# A nanobody against a mulberry disease resistance protein

Our target is a disease resistance protein from the mulberry Morus notabilis, possibly just one domain of it. The site combines short helical stretches, strands and loops. Our binder is a nanobody, with each chain numbered sequentially.

Here is the target: MPCLHSLKITKCHNLEKLPDFLQMTPLQNLSIKKSKILQRNVRKGTGKEWYKIFHVPNIQINKKYVQKNGVWIQKDESDDGETSSSE

And here is the starting nanobody: QVQLVESGGGLVQAGGSLRLSCAASGRTDSINNSGWFRQAPGKEREFVAAIRVRGGEPYYADSVKGRFTISRDNAKNTVYLQMNSLKPEDTAVYYCAAYVYDPSKKGSGAVYFYWGQGTQVTVSS

Co-folded model of the target and the binder:
């Protein structure tokens, strides 16, 4: 009974890898927060773990969508949180 | 709801090339990504390559980067894997995969995986 639609990974500071079965798991939503090593390893293009999750239509890293409804979101489209001059 | 048929496998000497094809039929308008996986004897099925239907962005396993190229003909609903500089460790059954996201399902959308029957690739030394 494949009931897993969503997965949240929070405060897993030493987690480096995702289970291999995720690449064949029909997740709808994935959220990764406060897990710096894993966040680096799932980066599109550079992360060795990205291939396990690229199929997930909704992916959030620290509450920001990197993929929504199956569409990758360019990270530099959001200026609100990036500018260091914000006071 | 999606059927996948692989072709193009065979026996080839190391250093050679093969091109695999995977034709999709059925509800193909729902396919978001197409991909290839492989399974060698005694090993788990592993990712090889995938491509987004929209935008055509490819992704590769590190072991095949620079040697394999995935592409898709959207008009024919066919995904291809061009395999160059083949090595004996590329020997495996190659499976086509389709990743379907259907946002019209009851508020939550549904994600489905579909697999082909597999095609054998054997690389002799």
């Amino acid at each position: 009974m494949p009931c897993l639609h969503s997965l949240k990974i929070t405060k897993c500071h030493n987690l480096e890898k995702l289970p291999d079965f995720l690449q064949m798991t029909p997740l709808q939503n994935l959220s990764i927060k406060k897990s710096k090593i894993l966040q680096r390893n799932v980066r599109k293009g550079t992360g060795k773990e990205w291939y396990k999750i690229f199929h997930v239509p909704n992916i959030q890293i620290n509450k920001k969508y990197v993929q929504k409804n199956g569409v990758w979101i360019q990270k530099d489209e959001s200026d609100d949180g990036e500018t260091s001059s914000s006071e | 709801q999606v059927q996948l048929v692989e072709s193009g496998g065979g026996l080839v000497q190391a250093g050679g090339s093969l091109r695999l094809s995977c034709a999709a039929s059925g509800r193909t308008d729902s396919i978001n990504n197409s991909g290839w996986f492989r399974q060698a004897p005694g090993k788990e099925r592993e990712f090889v390559a995938a491509i987004r239907v929209r935008g055509g962005e490819p992704y590769y396993a590190d072991s095949v980067k620079g040697r394999f190229t995935i592409s898709r003909d959207n008009a024919k609903n066919t995904v291809y894997l061009q395999m160059n500089s083949l090595k004996p460790e590329d020997t495996a059954v190659y499976y086509c995969a389709a990743y379907v996201y259907d946002p019209s399902k009851k508020g939550s959308g549904a994600v489905y995986f579909y697999w082909g029957q597999g095609t054998q690739v054997t690389v002799s030394s």

Every structure and binding outcome we discuss is computed, and none is measured. Substitutions are always in the binder, and each round builds on the running best and is compared with it.

At the start, the binder's CDR3 lies along the target's M24 to Q28 and across H55 and P57. CDR1 and CDR2 meet the target's F54, CDR2 also reaches K44, W50 and Q67, and the framework covers Q23, M24 and Y51.

## CDR3 and its neighbors

We begin with N33T+G109Q+F113L. The binder's N33 rests on the target's F54, G109 grazes Q28, and F113 covers M24, T25 and H55. After these substitutions, the binder is predicted to bind about as before, so we keep the starting design. Glutamine reaches the target's P57 and N69, while leucine retains only M24. Gains and losses may cancel.

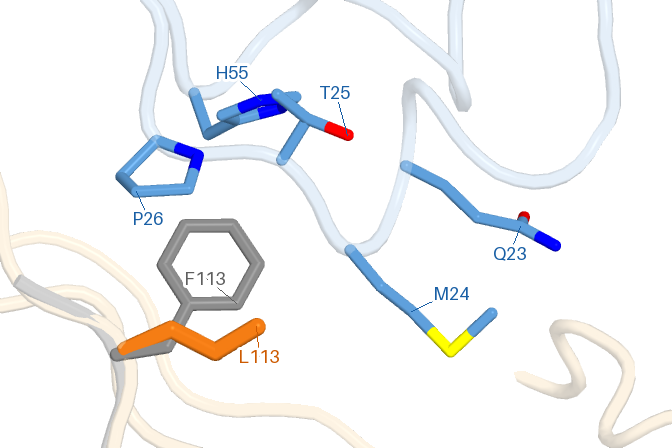
F113L near the target's M24, T25 and H55, with the old side chain gray, the new one orange and target residues blue. Each close-up shows one of several predicted models, with close polar atoms joined by dashes; only those that persist from model to model count as bonds in the text.

Next comes D29S+S108Y+V111N. The binder's D29 has no steady partner, S108 brushes the target's Q28, and V111 sits against P26, Q28 and P57. With these in place, predicted binding stays level, and we keep none. Tyrosine finds the target's P2, and asparagine hydrogen-bonds to Q28 and the backbone of P26 and L27. The binder's Y101 loses its bond to the target's N69, perhaps offsetting that.

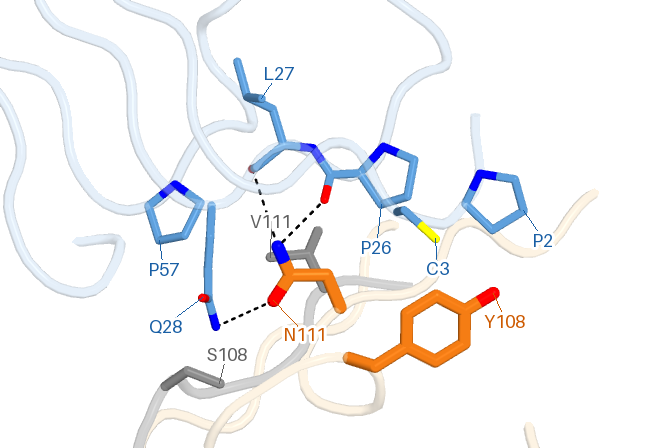
V111N and S108Y beside the target's P2, P26, L27 and Q28.

Round three is Y59R+Y101H+G109F. The binder's Y59 leans on the target's W50, Y101 touches P57 and bonds to N69, and G109 skims Q28. The predicted effect on binding is unfavorable. No reliable pose emerges, so we have no new contacts to read. Losing both tyrosines may cost too much contact surface.

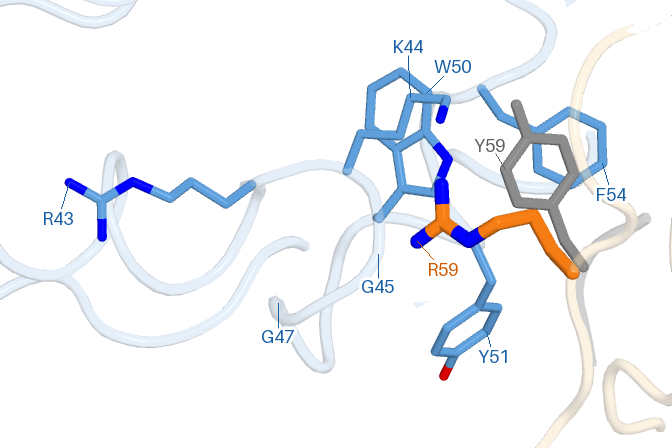
Y59R, overlaid on the earlier pose, near the target's W50, Y51 and F54.

Y59Q+Y99F+Y101T replaces those same tyrosines and also Y99, which lies against the target's F54 and H55. In silico, predicted affinity declines relative to the running best. Again the pose is uncertain. Both rounds alter binder positions 59 and 101, which casts suspicion on them without separating their effects.

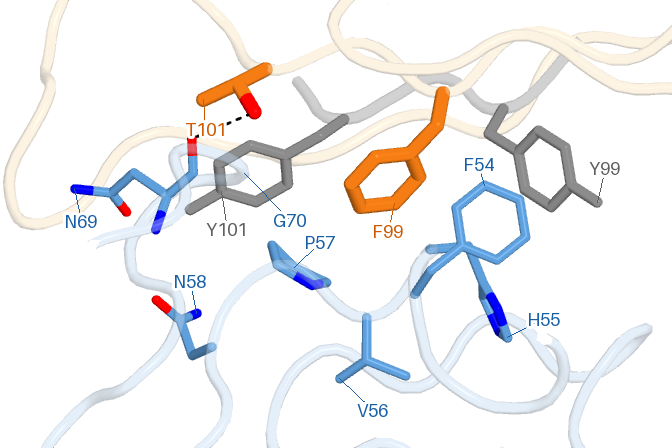
Y99F and Y101T near the target's F54, H55, P57 and N69.

Now take R52K+G109V+V111N+F113L. The binder's R52 bonds to the target's Q67 and G70 backbone, while the other three line the stretch from M24 to Q28. After these substitutions, the binder is predicted to bind more tightly, and this becomes the running best. K52 keeps the target's Q67 and adds F54, V109 reaches P57 and N69, and L113 covers M24 and P26. N111 bonds to the backbone of the target's L27 and H55. Both V111N and F113L appeared earlier without a gain, so the combination may matter.

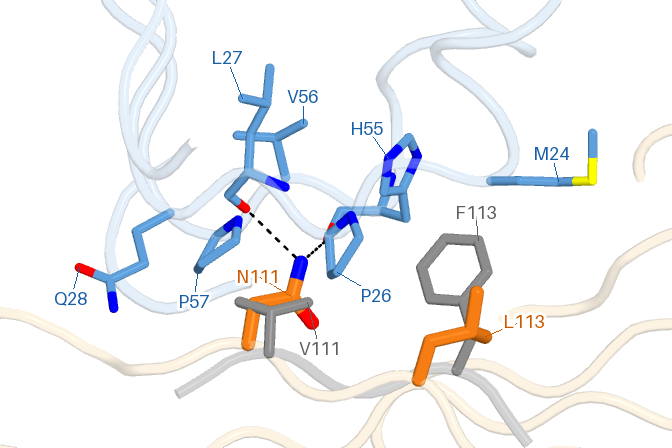
V111N and F113L among the target's M24, P26, L27, H55 and P57.

## The edges around the target's Q28 and N69

A110K changes an alanine that only grazes the target's Q28. With it in place, computed binding stays level, and the running best stands. The lysine makes just as little contact, although the binder's N111 gains a backbone bond to Q28. This position probably tolerates a long side chain because it is peripheral.

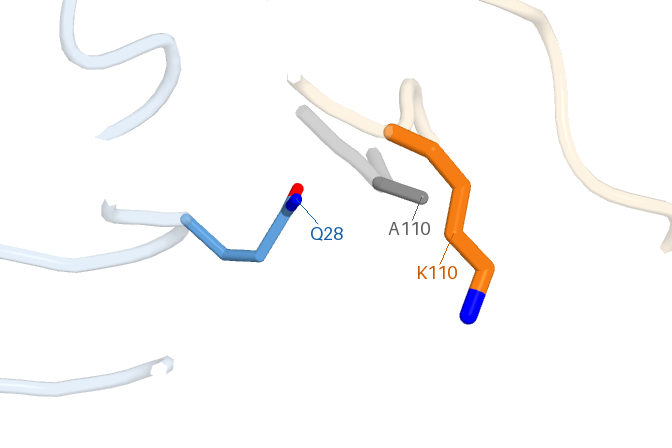
A110K beside the target's Q28.

P103F replaces a proline with no steady target contact. Its predicted effect on binding is favorable, and we carry it forward. The new ring lies against the target's N69, which the binder's V109 gives up. This lone substitution earns the credit, plausibly because a broad ring covers that amide well, though removing proline may also relax the loop.

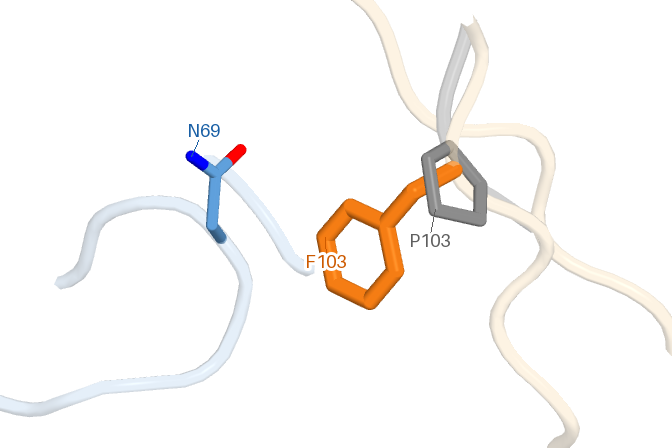
P103F beside the target's N69.

Round eight is Y101E+A110P+N111Q. The binder's Y101 now bonds to the target's H55 backbone and touches P57 and G70. A110 skims Q28, and N111 holds the L27 and H55 backbone. Modelled affinity falls far below the running best, with no dependable pose. A charge beside the target's P57, a stiffer loop or an overlong amide could each be responsible.

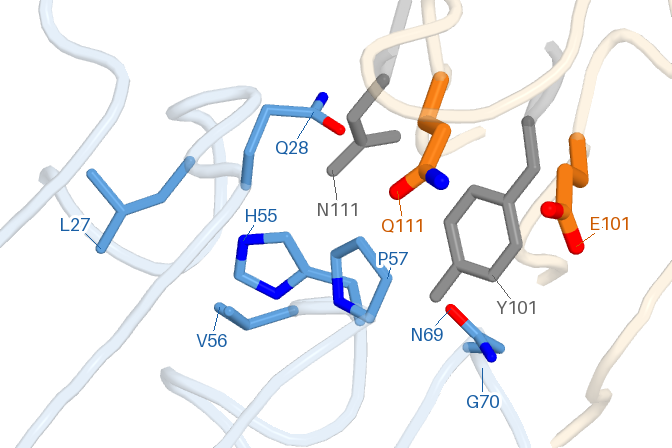
N111Q and Y101E near the target's L27, H55, P57 and G70.

## CDR2 and the center of the site

E57D shortens a binder glutamate that, in the running best, has no steady partner. After this substitution, the binder is expected to bind about as before, so we leave it aside. Aspartate does form a salt bridge with the target's K44. Such a pair may gain little over contact with water.

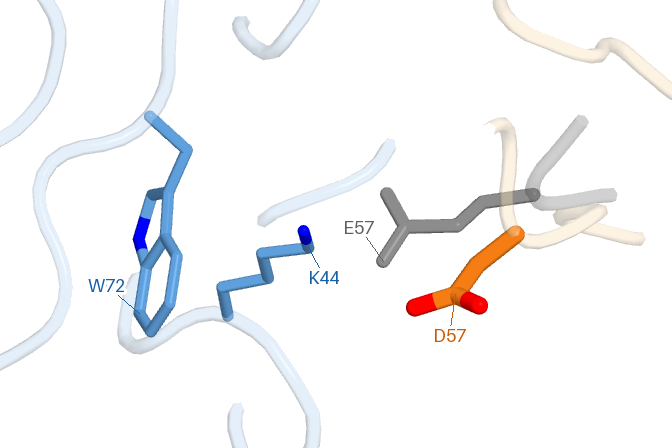
E57D near the target's K44 and W72.

Consider D29S+V53W+F103P+Y112K. The binder's D29 and V53 have no stable contacts, F103 covers the target's N69, and Y112 brushes P26. With these in place, predicted binding falls sharply. None of the new residues makes steady contact, and the binder's Y59 loses its bond to the target's W50 and its contact with F54. Undoing P103F probably contributes, but the other substitutions may too.

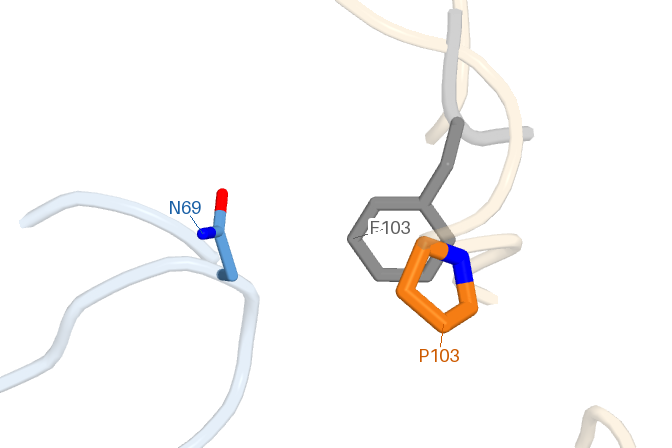
F103P beside the target's N69.

N111V restores the original valine where asparagine bonds to the target's L27 and H55 backbone. The predicted effect is unfavorable, so asparagine stays. Valine touches the target's P26, Q28 and P57, but its side chain cannot hydrogen-bond, and the binder's Y99 and L113 both lose P26. In this background, the amide seems to anchor the loop and position its neighbors.

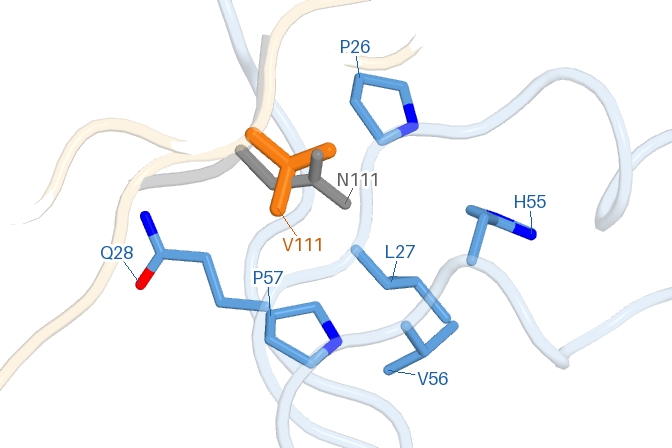
N111V among the target's P26, L27, H55 and P57.

Then we have R54F+Y99P+L113H. The binder's R54 grazes the target's V71, Y99 bonds to the Q23 backbone and touches P26 and H55, and L113 covers M24 and P26. Computed affinity drops steeply, and the binder cannot be placed with confidence. Proline removes an aromatic ring and constrains the backbone, while histidine brings polarity to a greasy patch. Either could be costly.

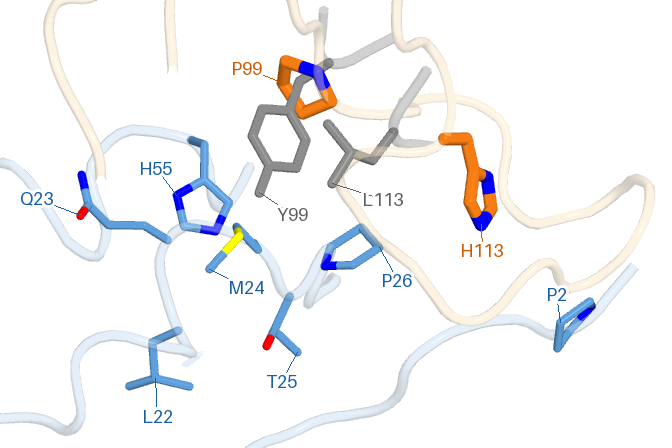
Y99P and L113H, overlaid on the earlier pose, near the target's M24, P26 and H55.

Y99L+Y101N+F103Y+N111Y changes the binder residues facing the target's P26, H55, P57 and N69. After these substitutions, the binder is predicted to bind far more loosely. No convincing pose remains. Tyrosine may be too bulky for the asparagine's niche, but we cannot single out a cause.

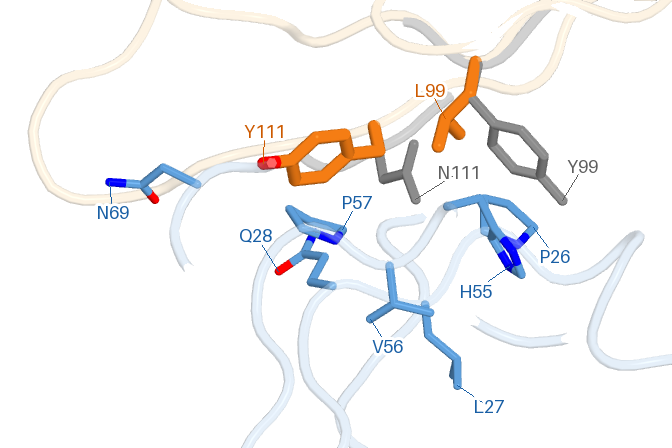
N111Y and Y99L, overlaid on the earlier pose, near the target's P26, L27 and H55.

## Around the target's P26, H55 and P57

Round fourteen is Y101L+A110K+Y112S. The binder's Y101 bonds to the target's H55 backbone and touches P57 and G70, while A110 and Y112 only skim Q28 and P26. With these in place, predicted binding rises, and all three go forward. Leucine keeps just the target's P57, K110 and S112 stay marginal, and V109 gains a backbone bond to Q28. So the tyrosine is dispensable here, and a compact nonpolar side chain may suit the proline ring. The contacts do not fully explain the gain.

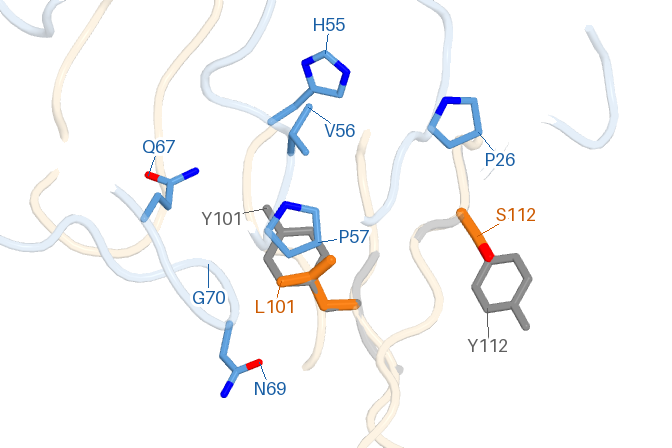
Y101L and Y112S near the target's P26, H55 and P57.

Next is N33L+V109L+N111G. The binder's N33 touches the target's F54, V109 meets Q28 and P57, and N111 holds the L27 and H55 backbone. The predicted effect is strongly unfavorable, and the pose is unresolved. Glycine removes the anchoring amide, which fits what N111V showed, although the leucines may contribute.

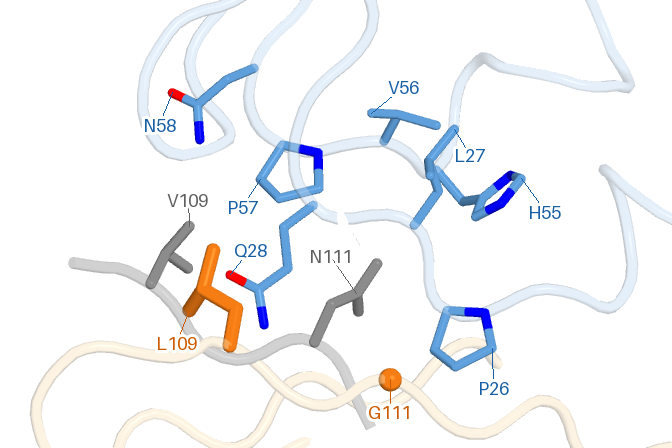
N111G and V109L near the target's L27, Q28, H55 and P57.

In N32L+E57Y+Y99L, the binder's N32 grazes the target's H55 and G70, and E57 now pairs with K44. Y99 bonds to the target's Q23 and T25 backbone and covers T25, P26 and H55. In silico, predicted affinity declines greatly, with no trustworthy pose. Losing the ring and the acid together may be too much.

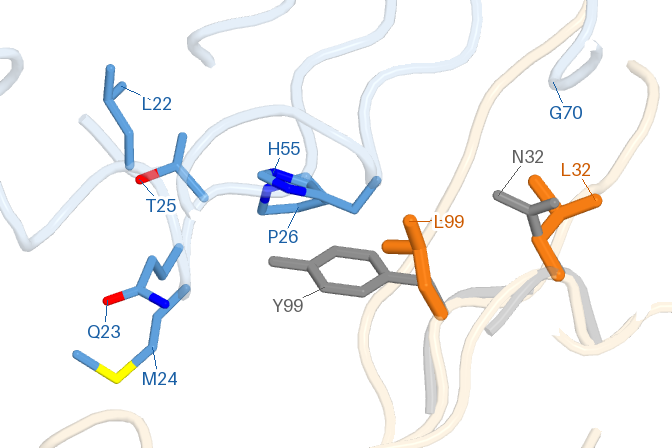
Y99L and N32L, overlaid on the earlier pose, near the target's T25, P26, H55 and G70.

E57D+P58T+Y99F changes that same acid and tyrosine, plus the binder's P58, which has no steady contact. After these substitutions, the binder is expected to bind more tightly, giving a new running best. D57 keeps the salt bridge, T58 stays uninvolved, and the binder's R54 settles on the target's V71. F99 covers the target's M24, P26 and H55 without the old hydrogen bonds, suggesting the ring matters more than the hydroxyl. Still, Y99F also appeared in round four's decline, and nothing isolates it.

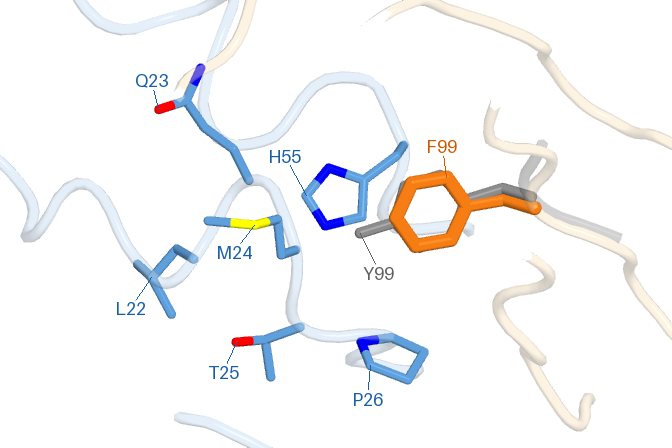
Y99F among the target's M24, T25, P26 and H55.

Now N33R+Y59H+F99L+L113F. The binder's N33 touches the target's F54 and H55, and Y59 bonds to W50 while contacting W50, Y51 and F54. F99 and L113 share the target's M24 and P26. With these in place, modelled binding falls sharply. The pose shifts: R33 bonds to the target's Y51 backbone, H59 moves to Q23 and Y51, L99 keeps only H55, and F113 spreads from M24 to H55. Framework contacts rearrange too, so the new interactions apparently fail to replace the old fit.

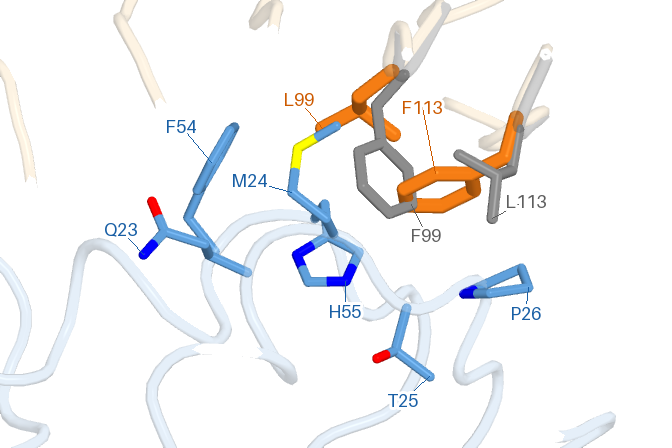
F99L and L113F near the target's M24, P26 and H55, with the old binder overlaid on the new pose.

Round nineteen is L101I+K110Y+L113V. The binder's L101 rests on the target's P57, K110 brushes Q28, and L113 covers M24 and P26. The predicted effect is unfavorable, and the running best stands. Isoleucine keeps P57 and tyrosine stays marginal, but valine loses M24, perhaps for lack of reach. The binder also loses K52's bond to Q67, R54's contact with V71 and N111's backbone bond to Q28.

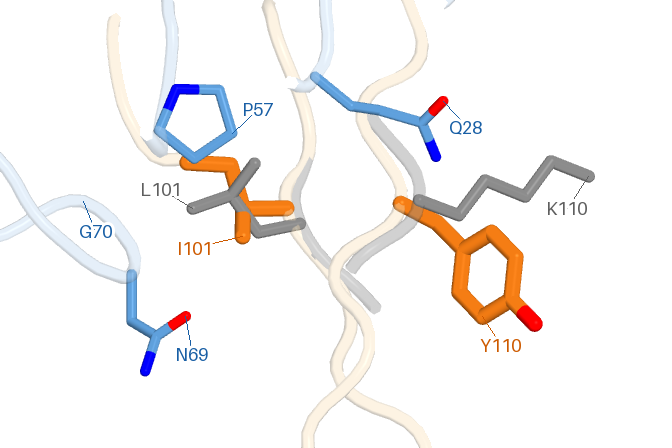
L101I and K110Y near the target's Q28 and P57.

## The whole interface

The overall best comes from round seventeen and is predicted to bind far better than the start, in a confidently modelled pose. It carries R52K+E57D+P58T+Y99F+Y101L+P103F+G109V+A110K+V111N+Y112S+F113L.

Here is its sequence: QVQLVESGGGLVQAGGSLRLSCAASGRTDSINNSGWFRQAPGKEREFVAAIKVRGGDTYYADSVKGRFTISRDNAKNTVYLQMNSLKPEDTAVYYCAAFVLDFSKKGSVKNSLYWGQGTQVTVSS

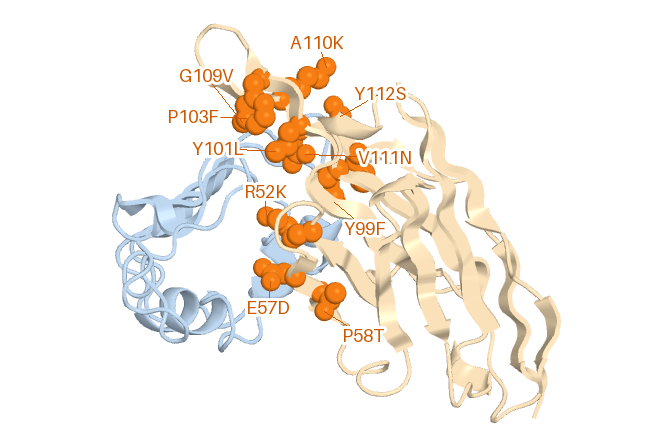
The final complex, with the target pale blue, the binder pale orange and side chains that differ from the start as orange spheres.

So what does this target want? The predictions most directly favor asparagine at binder position 111, bonding to the target's L27 and H55 backbone, and phenylalanine at 103, covering N69. With evidence only from combinations, they favor an aromatic ring at 99 and leucine at 113 over the target's M24 and P26, and leucine at 101 and valine at 109 against P57.

Outside CDR3, the favored design keeps the binder's Y59 against the target's W50, Y51 and F54, N33 on F54 and H55, lysine at 52 toward Q67, and an acid at 57 toward K44. Its framework residues F37, R45, F47 and W115 cover the target's Q23, M24 and Y51.

The predictions argue against replacing N111 and, less directly, against losing the ring at 99, replacing Y59 or putting small polar or charged residues at 101. Above all, they favor a good fit over simply adding contacts.